Biochemist: The target is a DUF302 domain-containing protein: MSYYFTKTIEANFEDAIEKVTQALKSEGFGVLTEIDVKETLKKKLDVDFKKYKILGACNPPYAYKALQAEDKIGTMLPCNVIVIEQEENKIEVAAVDPVASMQAIKNESLSPIAGEIQAKLRKVIDSL

The starting antibody Fv, numbered sequentially along each chain, is: VH: EVQLVESGGGLVQPGGSLRLSCAASGFTFSDFIMHWVRQAPGKGLEWVAAISHKPGYTYYADSVKGRFTISADTSKNTAYLQMNSLRAEDTAVYYCSRDAAIVGFDVWGQGTLVTVSS VL: DIQMTQSPSSLSASVGDRVTITCRASQDIYDFVAWYQQKPGKAPKLLIYSDDRLQSGVPSRFSGSRSGTDFTLTISSLQPEDFATYYCQQDYFGRLTFGQGTKVEIK

This is the structural model for those sequences.
């Protein structure tokens, strides 16, 4: 049904990113990549957009197990967590639901991995 | 029903060779990493080797590297362990198991005994 | 390699007793621990995975827990069929390793 978990918190944008990054770290995720959507759209299209950042989060031992089982799963990695300023001091943080996003992958051994990453990302969002 | 059946064990002299087979049924063989685990008489469990299928990588314990070769024929749902240059310390019951990733080894065969003795 | 130091090597207990078996990992392995039961002449059977997850079909008297790098298998009320040897296994990364085993004998 939904492909993400979400929570809105009262914080400024920069503090929300720091809070999310620490919550991710507590569950074994490092942020490996990021895309500043506002900056990118301004640079590429000269349009003003709301503060919006995409974080690529990786839990290395789980990613390694997944890649051993299905090497093309890299097309769905890392797990994205987004941080969106919906209103001043109203920051929405959403994380992908890997059980939903990986439904197209036909590999029996991935189901436990997807379930554990789902549980960890739900915990990250719930802890905010 | 999910099942693994090992075969090919027996008595062999030091320096000899044996080939073990692990026949799988009841699951999509190529979805799981296959392992060999051995147990010397009266001793604990020792991991030996693994093979993946997507893609096909092989991994070995240091104690067997260079002497043992794990392989698989996915069209026959069978994993193999070619054991060369056998030593007395290779004497063990050899189990195959499937790796359900973070679930661990959820299915094991009943084992096949390899005895290396003069 | 990650060492799994399992203790005790053996124990004796009465039916109904609470039994605990511990493994210490030589480094942080998060929750990547499995526990196996092995009866004489039989292959190991998975009991617990990912530290504290109960495998399907395993009685609820078995449980797993973790404190840092110390992992514990608990049998809350020992039954006659629980006479066996128990192994922990690290399933974190690299070369997989087992503890040396704990033999549980019924008094």

Structural biologist: All structures and changes in binding here are predicted, not measured.

Biochemist: Are heavy I33E and V103Y with light R53S harmful or helpful?

Structural biologist: Harmful, the prediction suggests. Heavy Ile33 packs against target Gln68, heavy Val103 against target Pro112, and light Arg53 pairs with target Glu116. Serine cannot keep that salt bridge, but the variant has no reliable pose, so the cause is uncertain.

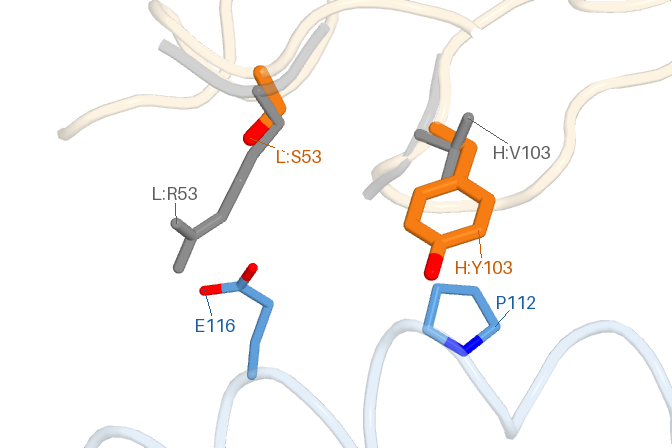
Heavy V103Y and light R53S near target Pro112 and Glu116, with old side chains gray, new ones orange and target residues blue. These views use one predicted model apiece and draw its polar contacts as dashes; only those that persist from model to model count as bonds in the text.

Biochemist: Evaluate heavy I33E with light F32P, R53Y and F93I.

Structural biologist: Predicted affinity falls sharply. Light Phe32 lies against target Pro61 and Tyr62, and light Phe93 against target Tyr64. Both aromatic rings go, along with the charge at light 53, and no dependable pose separates their effects.

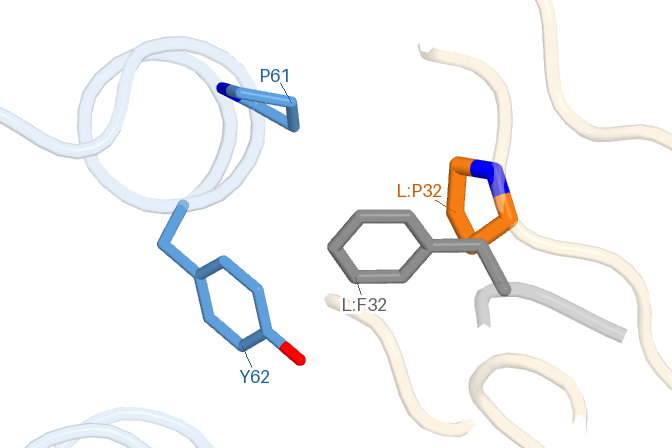
Light F32P beside target Pro61 and Tyr62.

Biochemist: Tell me plainly whether heavy D31P and P55L with light R53L help or harm.

Structural biologist: They are predicted to harm. Heavy Asp31 in CDR-H1 contacts target Asn107, Glu108 and Ser109, while heavy Pro55 in CDR-H2 meets target Asp71. The new contacts are uncertain, though leucine cannot form a salt bridge with target Glu116.

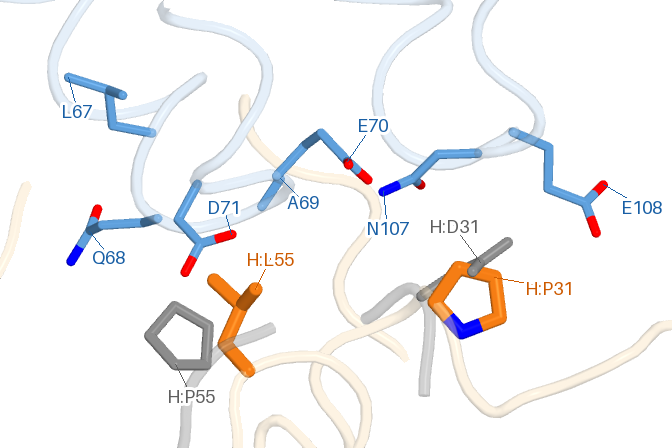
Heavy D31P and P55L with target Asp71, Asn107 and Glu108.

Biochemist: Might heavy F32K and I33L with light F32V bind more poorly?

Structural biologist: Yes, much poorer binding is expected. Heavy Phe32 rests on target Glu108 and Ser109. Losing a phenylalanine from each chain may remove too much packing surface, although no trustworthy pose confirms it.

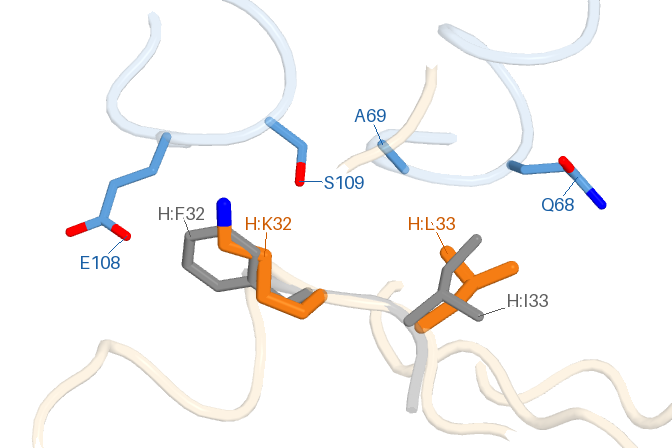
Heavy F32K and I33L near target Gln68, Glu108 and Ser109.

Biochemist: What would you expect from heavy K54R, P55F and I102V?

Structural biologist: Probably much weaker binding. Heavy Ile102 in CDR-H3 fits among target Tyr62, Pro112, Ile113 and Glu116, and valine might underfill that space. Heavy Lys54 and Pro55 both contact target Asp71. With the variant's placement unresolved, I cannot single out a substitution.

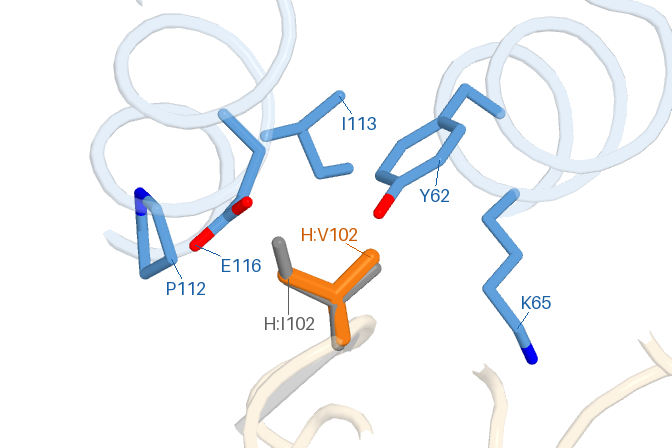
Heavy I102V among target Tyr62, Pro112, Ile113 and Glu116.

Biochemist: How should heavy A101P rank against the parent sequence?

Structural biologist: Far above it in the predictions, and it becomes the parent. Alanine packs only against target Ile113, whereas proline also reaches target Lys65, Ala69 and Ser109. Heavy Lys54 and Ala100 gain packing on target Glu70 and Ser109, respectively. The ring probably fills space between the helices and may stiffen CDR-H3.

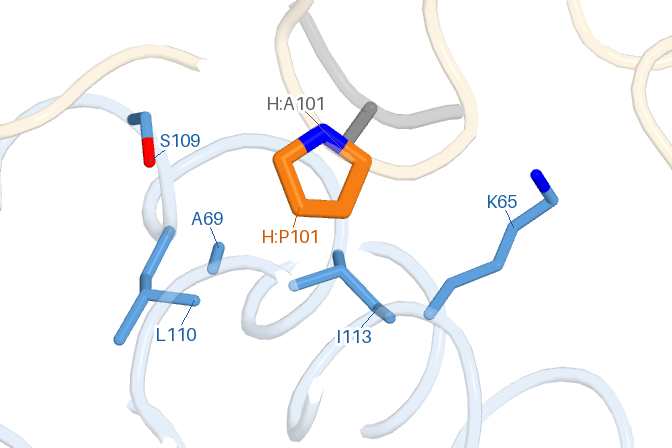
Heavy A101P among target Lys65, Ala69, Ser109 and Ile113.

Biochemist: Are heavy D31V and S52D with light F93Y harmful or helpful?

Structural biologist: Very harmful, by prediction. Heavy Val31 loses aspartate's contacts with target Glu108. Heavy 52 still only grazes target Gln68, and light 93 still packs on target Tyr64. Elsewhere, heavy Ile33 loses target Gln68, and heavy Lys54 and Pro55 lose their contacts with target Asp71. The added negative charge may unsettle CDR-H2 near this acidic patch.

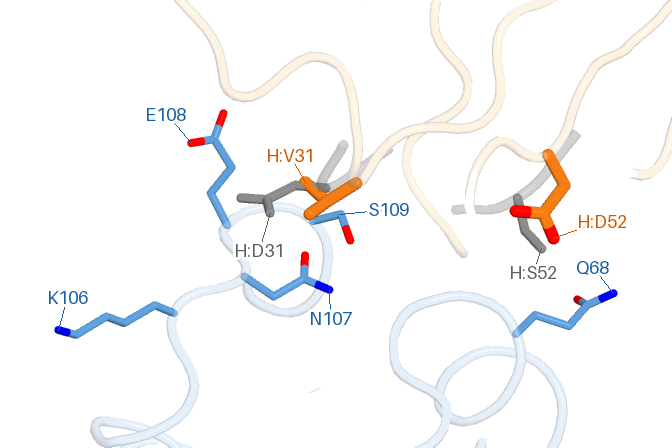
Heavy D31V and S52D with target Gln68, Asn107, Glu108 and Ser109.

Biochemist: Evaluate heavy K54R and F105L with light R53K and G94A.

Structural biologist: Predicted affinity increases, and all four carry forward. Where lysine packs on target Glu70, heavy Arg54 forms a salt bridge and also hydrogen-bonds to the backbone of target Lys106, plausibly because its guanidinium can serve several partners. Light Lys53 keeps the bridge to target Glu116, while heavy Leu105 and light Ala94 make little or no contact. Light Tyr92 gains contacts with target Tyr64, Lys65 and Gln68. The credit cannot be divided.

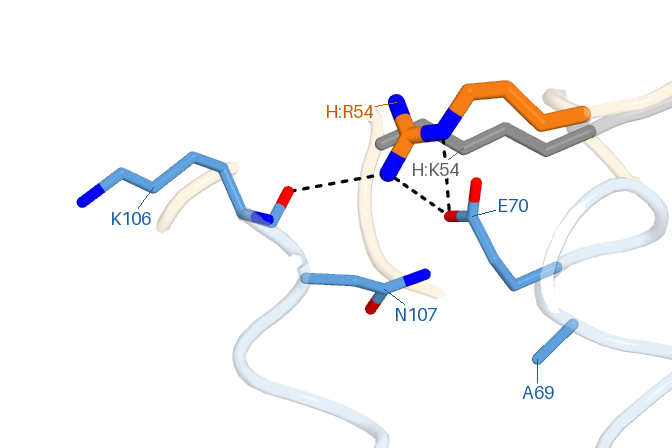
Heavy K54R near target Glu70, Lys106 and Asn107.

Biochemist: Does heavy A100Y help or harm?

Structural biologist: It is predicted to harm. Tyrosine keeps alanine's contact with target Ser109 and adds target Pro112, but heavy Pro101 loses target Lys65 and Ala69. The bulk seems to displace its well-seated neighbour.

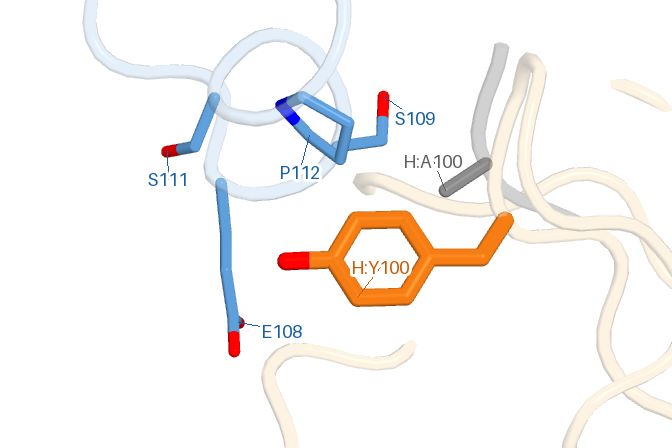
Heavy A100Y beside target Ser109 and Pro112.

Biochemist: Might light Y30K bind more poorly?

Structural biologist: Yes, poorer binding is expected. Both side chains pack on target Pro61, but with lysine, light Tyr92 loses its packing on target Tyr64 and its hydrogen bonds to target Lys65 and Gln68. An aromatic ring probably suits the proline better and may help position CDR-L3.

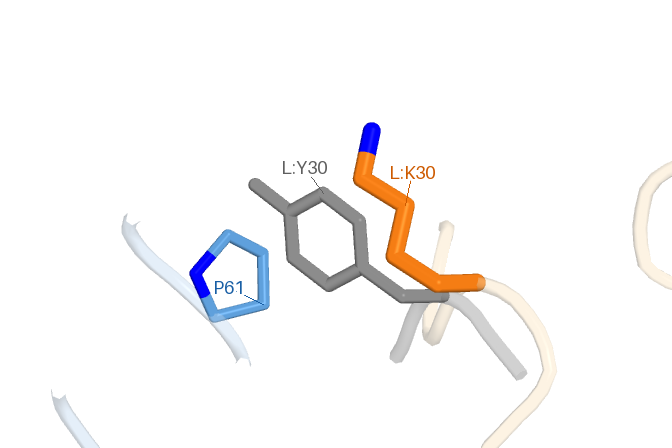
Light Y30K beside target Pro61.

Biochemist: What should heavy D31Y, F32L and P55G with light K53R do?

Structural biologist: Probably weaken binding greatly. Heavy Tyr31 retains only target Asn107, heavy Leu32 merely brushes target Ser109, and heavy Thr28 lets go of target Glu108. Heavy Gly55 lacks proline's packing on target Asp71, while light Arg53 preserves the salt bridge. New contacts from heavy Ser52 and Tyr57 to target Gln68 apparently cannot compensate.

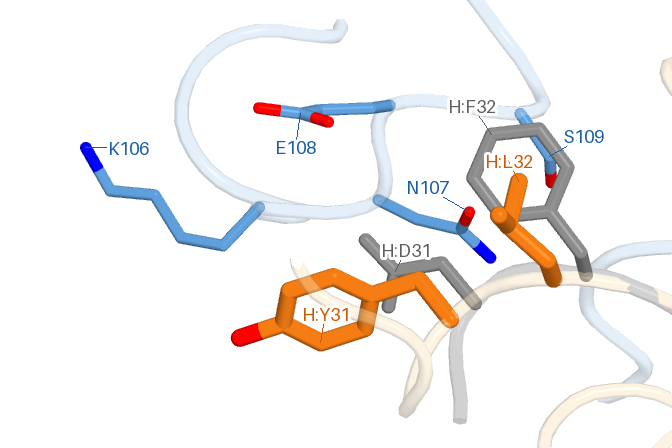
Heavy D31Y and F32L near target Asn107, Glu108 and Ser109.

Biochemist: Where does heavy D31S with light Y30Q and D31W rank?

Structural biologist: Below the parent sequence, as modelled. Heavy Ser31 gives up target Glu108, and light Gln30 scarcely reaches target Pro61. Light Trp31 packs on target Tyr64, where aspartate only grazed target Tyr62, but light Asp91 loses a hydrogen bond to target Lys65 and light Tyr92 loses target Pro61. Weaker packing around that proline may contribute.

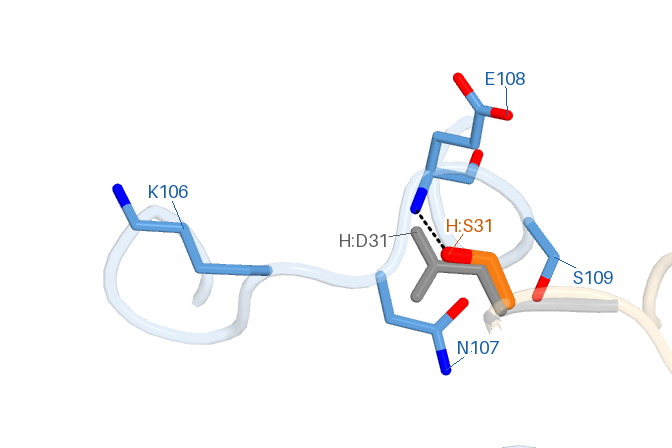
Heavy D31S near target Asn107, Glu108 and Ser109.

Biochemist: Are heavy P101A and light Y30H, D31F and F32Y harmful or helpful?

Structural biologist: Severely harmful, the prediction suggests. No reliable pose emerges. Undoing the favorable proline is a likely contributor, but CDR-L1 also changes, including light Phe32, which in the parent packs on target Pro61, Tyr62 and Lys65.

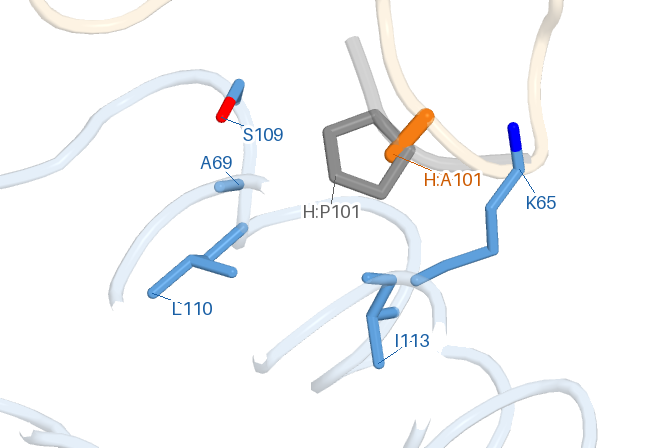
Heavy P101A among target Lys65, Ala69, Ser109 and Ile113.

Biochemist: Evaluate heavy D31P alone.

Structural biologist: There is no discernible effect on predicted affinity, so the parent stays. Proline keeps the contacts with target Asn107 and Ser109. Heavy 31 and Thr28 both lose target Glu108, while heavy Ser52 gains a hydrogen bond to the backbone of target Gln68. Removing aspartate's repulsion with the glutamate may offset the losses.

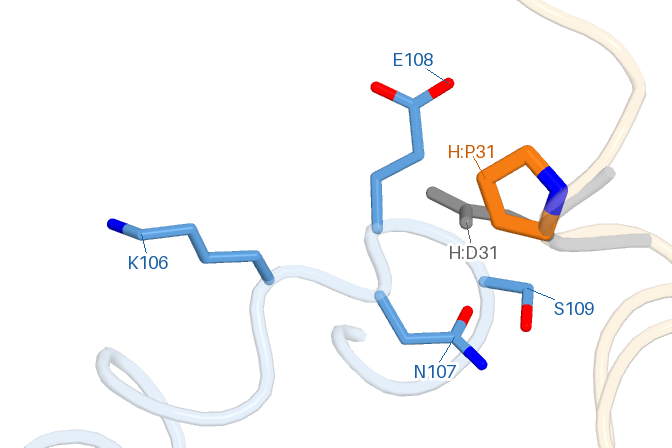
Heavy D31P near target Asn107, Glu108 and Ser109.

Biochemist: Do heavy D31N and light D31S and F32R help or harm?

Structural biologist: They are predicted to harm greatly, leaving no dependable pose. Heavy 31 tolerates proline and light Asp31 makes little contact, so I suspect light Arg32. It puts a positive charge where phenylalanine packs against target Pro61, Tyr62 and the positively charged Lys65.

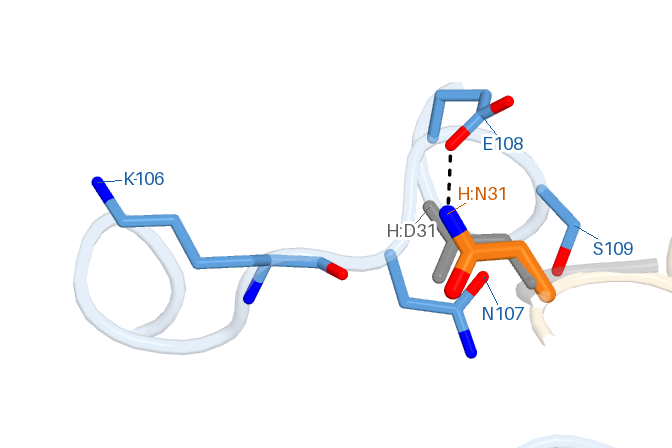
Heavy D31N near target Asn107, Glu108 and Ser109.

Biochemist: Might heavy P55T with light F93E and A94L bind more poorly?

Structural biologist: No, it is expected to bind better, and it becomes the parent. Heavy Thr55 adds target Glu70 to proline's contact with target Asp71. Light Leu94 packs on target Gln68, which alanine only grazed, while light Glu93 largely gives up target Tyr64. Heavy Ile33 shifts from target Gln68 to Ala69, and heavy Arg54 trades its backbone bond with target Asp71 for contacts with target Ile105 and Asn107. The added packing may outweigh the losses, though no substitution is isolated.

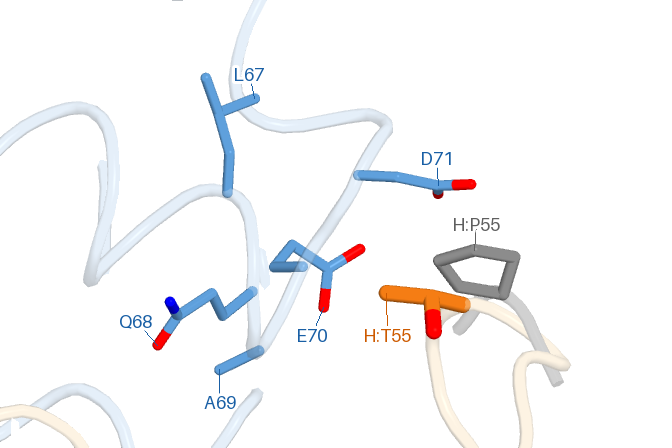
Heavy P55T near target Glu70 and Asp71.

Biochemist: What would you expect from heavy F32L and T55G with light K53R and E93F?

Structural biologist: Probably much weaker binding. Heavy Leu32 keeps target Glu108 but loses Ser109, heavy Gly55 only skims the stretch that threonine packs against, and heavy Ile33 loses target Ala69. Light Arg53 keeps the salt bridge and light Phe93 regains target Tyr64. Both variants pairing heavy Leu32 with Gly55 fare badly, suggesting that at least one position needs its fuller side chain.

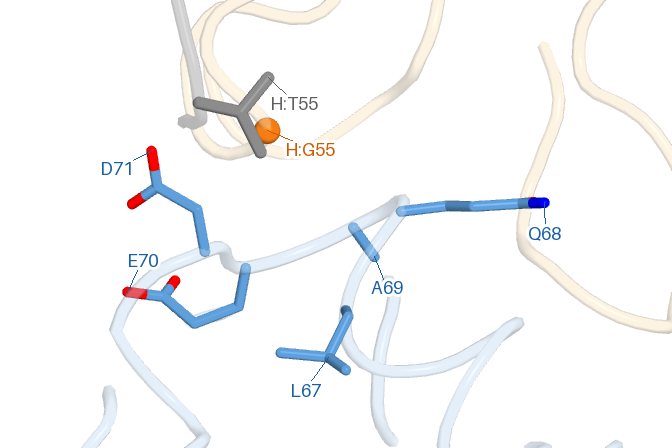
Heavy T55G near target Glu70 and Asp71.

Biochemist: Which design is best overall?

Structural biologist: The one carrying heavy K54R, P55T, A101P and F105L with light R53K, F93E and G94L. Its modelled interface is confident, and it is predicted to bind far better than the start.

Its sequence is: VH: EVQLVESGGGLVQPGGSLRLSCAASGFTFSDFIMHWVRQAPGKGLEWVAAISHRTGYTYYADSVKGRFTISADTSKNTAYLQMNSLRAEDTAVYYCSRDAPIVGLDVWGQGTLVTVSS VL: DIQMTQSPSSLSASVGDRVTITCRASQDIYDFVAWYQQKPGKAPKLLIYSDDKLQSGVPSRFSGSRSGTDFTLTISSLQPEDFATYYCQQDYELRLTFGQGTKVEIK

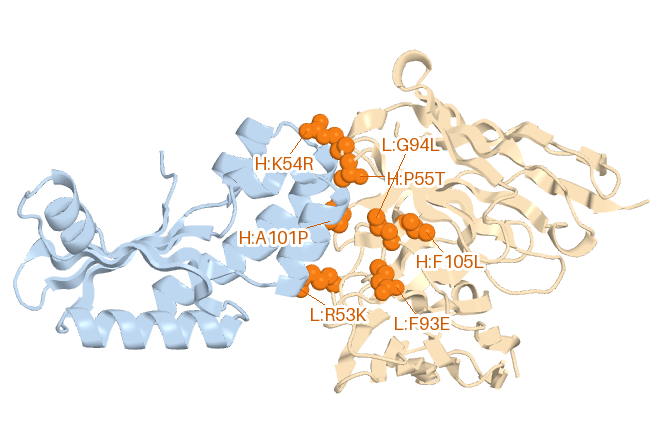
The final complex, with the target pale blue, the binder pale orange and side chains that differ from the start as orange spheres.

Biochemist: What does this target want from a binder?

Structural biologist: The predictions most clearly favor proline at heavy 101, between target Lys65, Ala69, Ser109 and Ile113, with a small residue at heavy 100. Beside it, the best design keeps heavy Ile102 against the target's helices. Aromatic rings appear preferred at light 30 and 32, over target Pro61 and Tyr62, and at heavy 32, over target Glu108 and Ser109.

On evidence from combined substitutions, the predictions also favor complementary charges: heavy Arg54 for target Glu70, and lysine or arginine at light 53 for target Glu116. Light Asp91, never varied, pairs with target Lys65. Heavy Thr55 and light Leu94 add packing, while heavy 31 and light 93 allow some latitude.

The predictions disfavor tyrosine at heavy 100 and lysine at light 30. Less certainly, they argue against glycine at heavy 55, replacing either chain's Phe32, and losing the positive charge at light 53.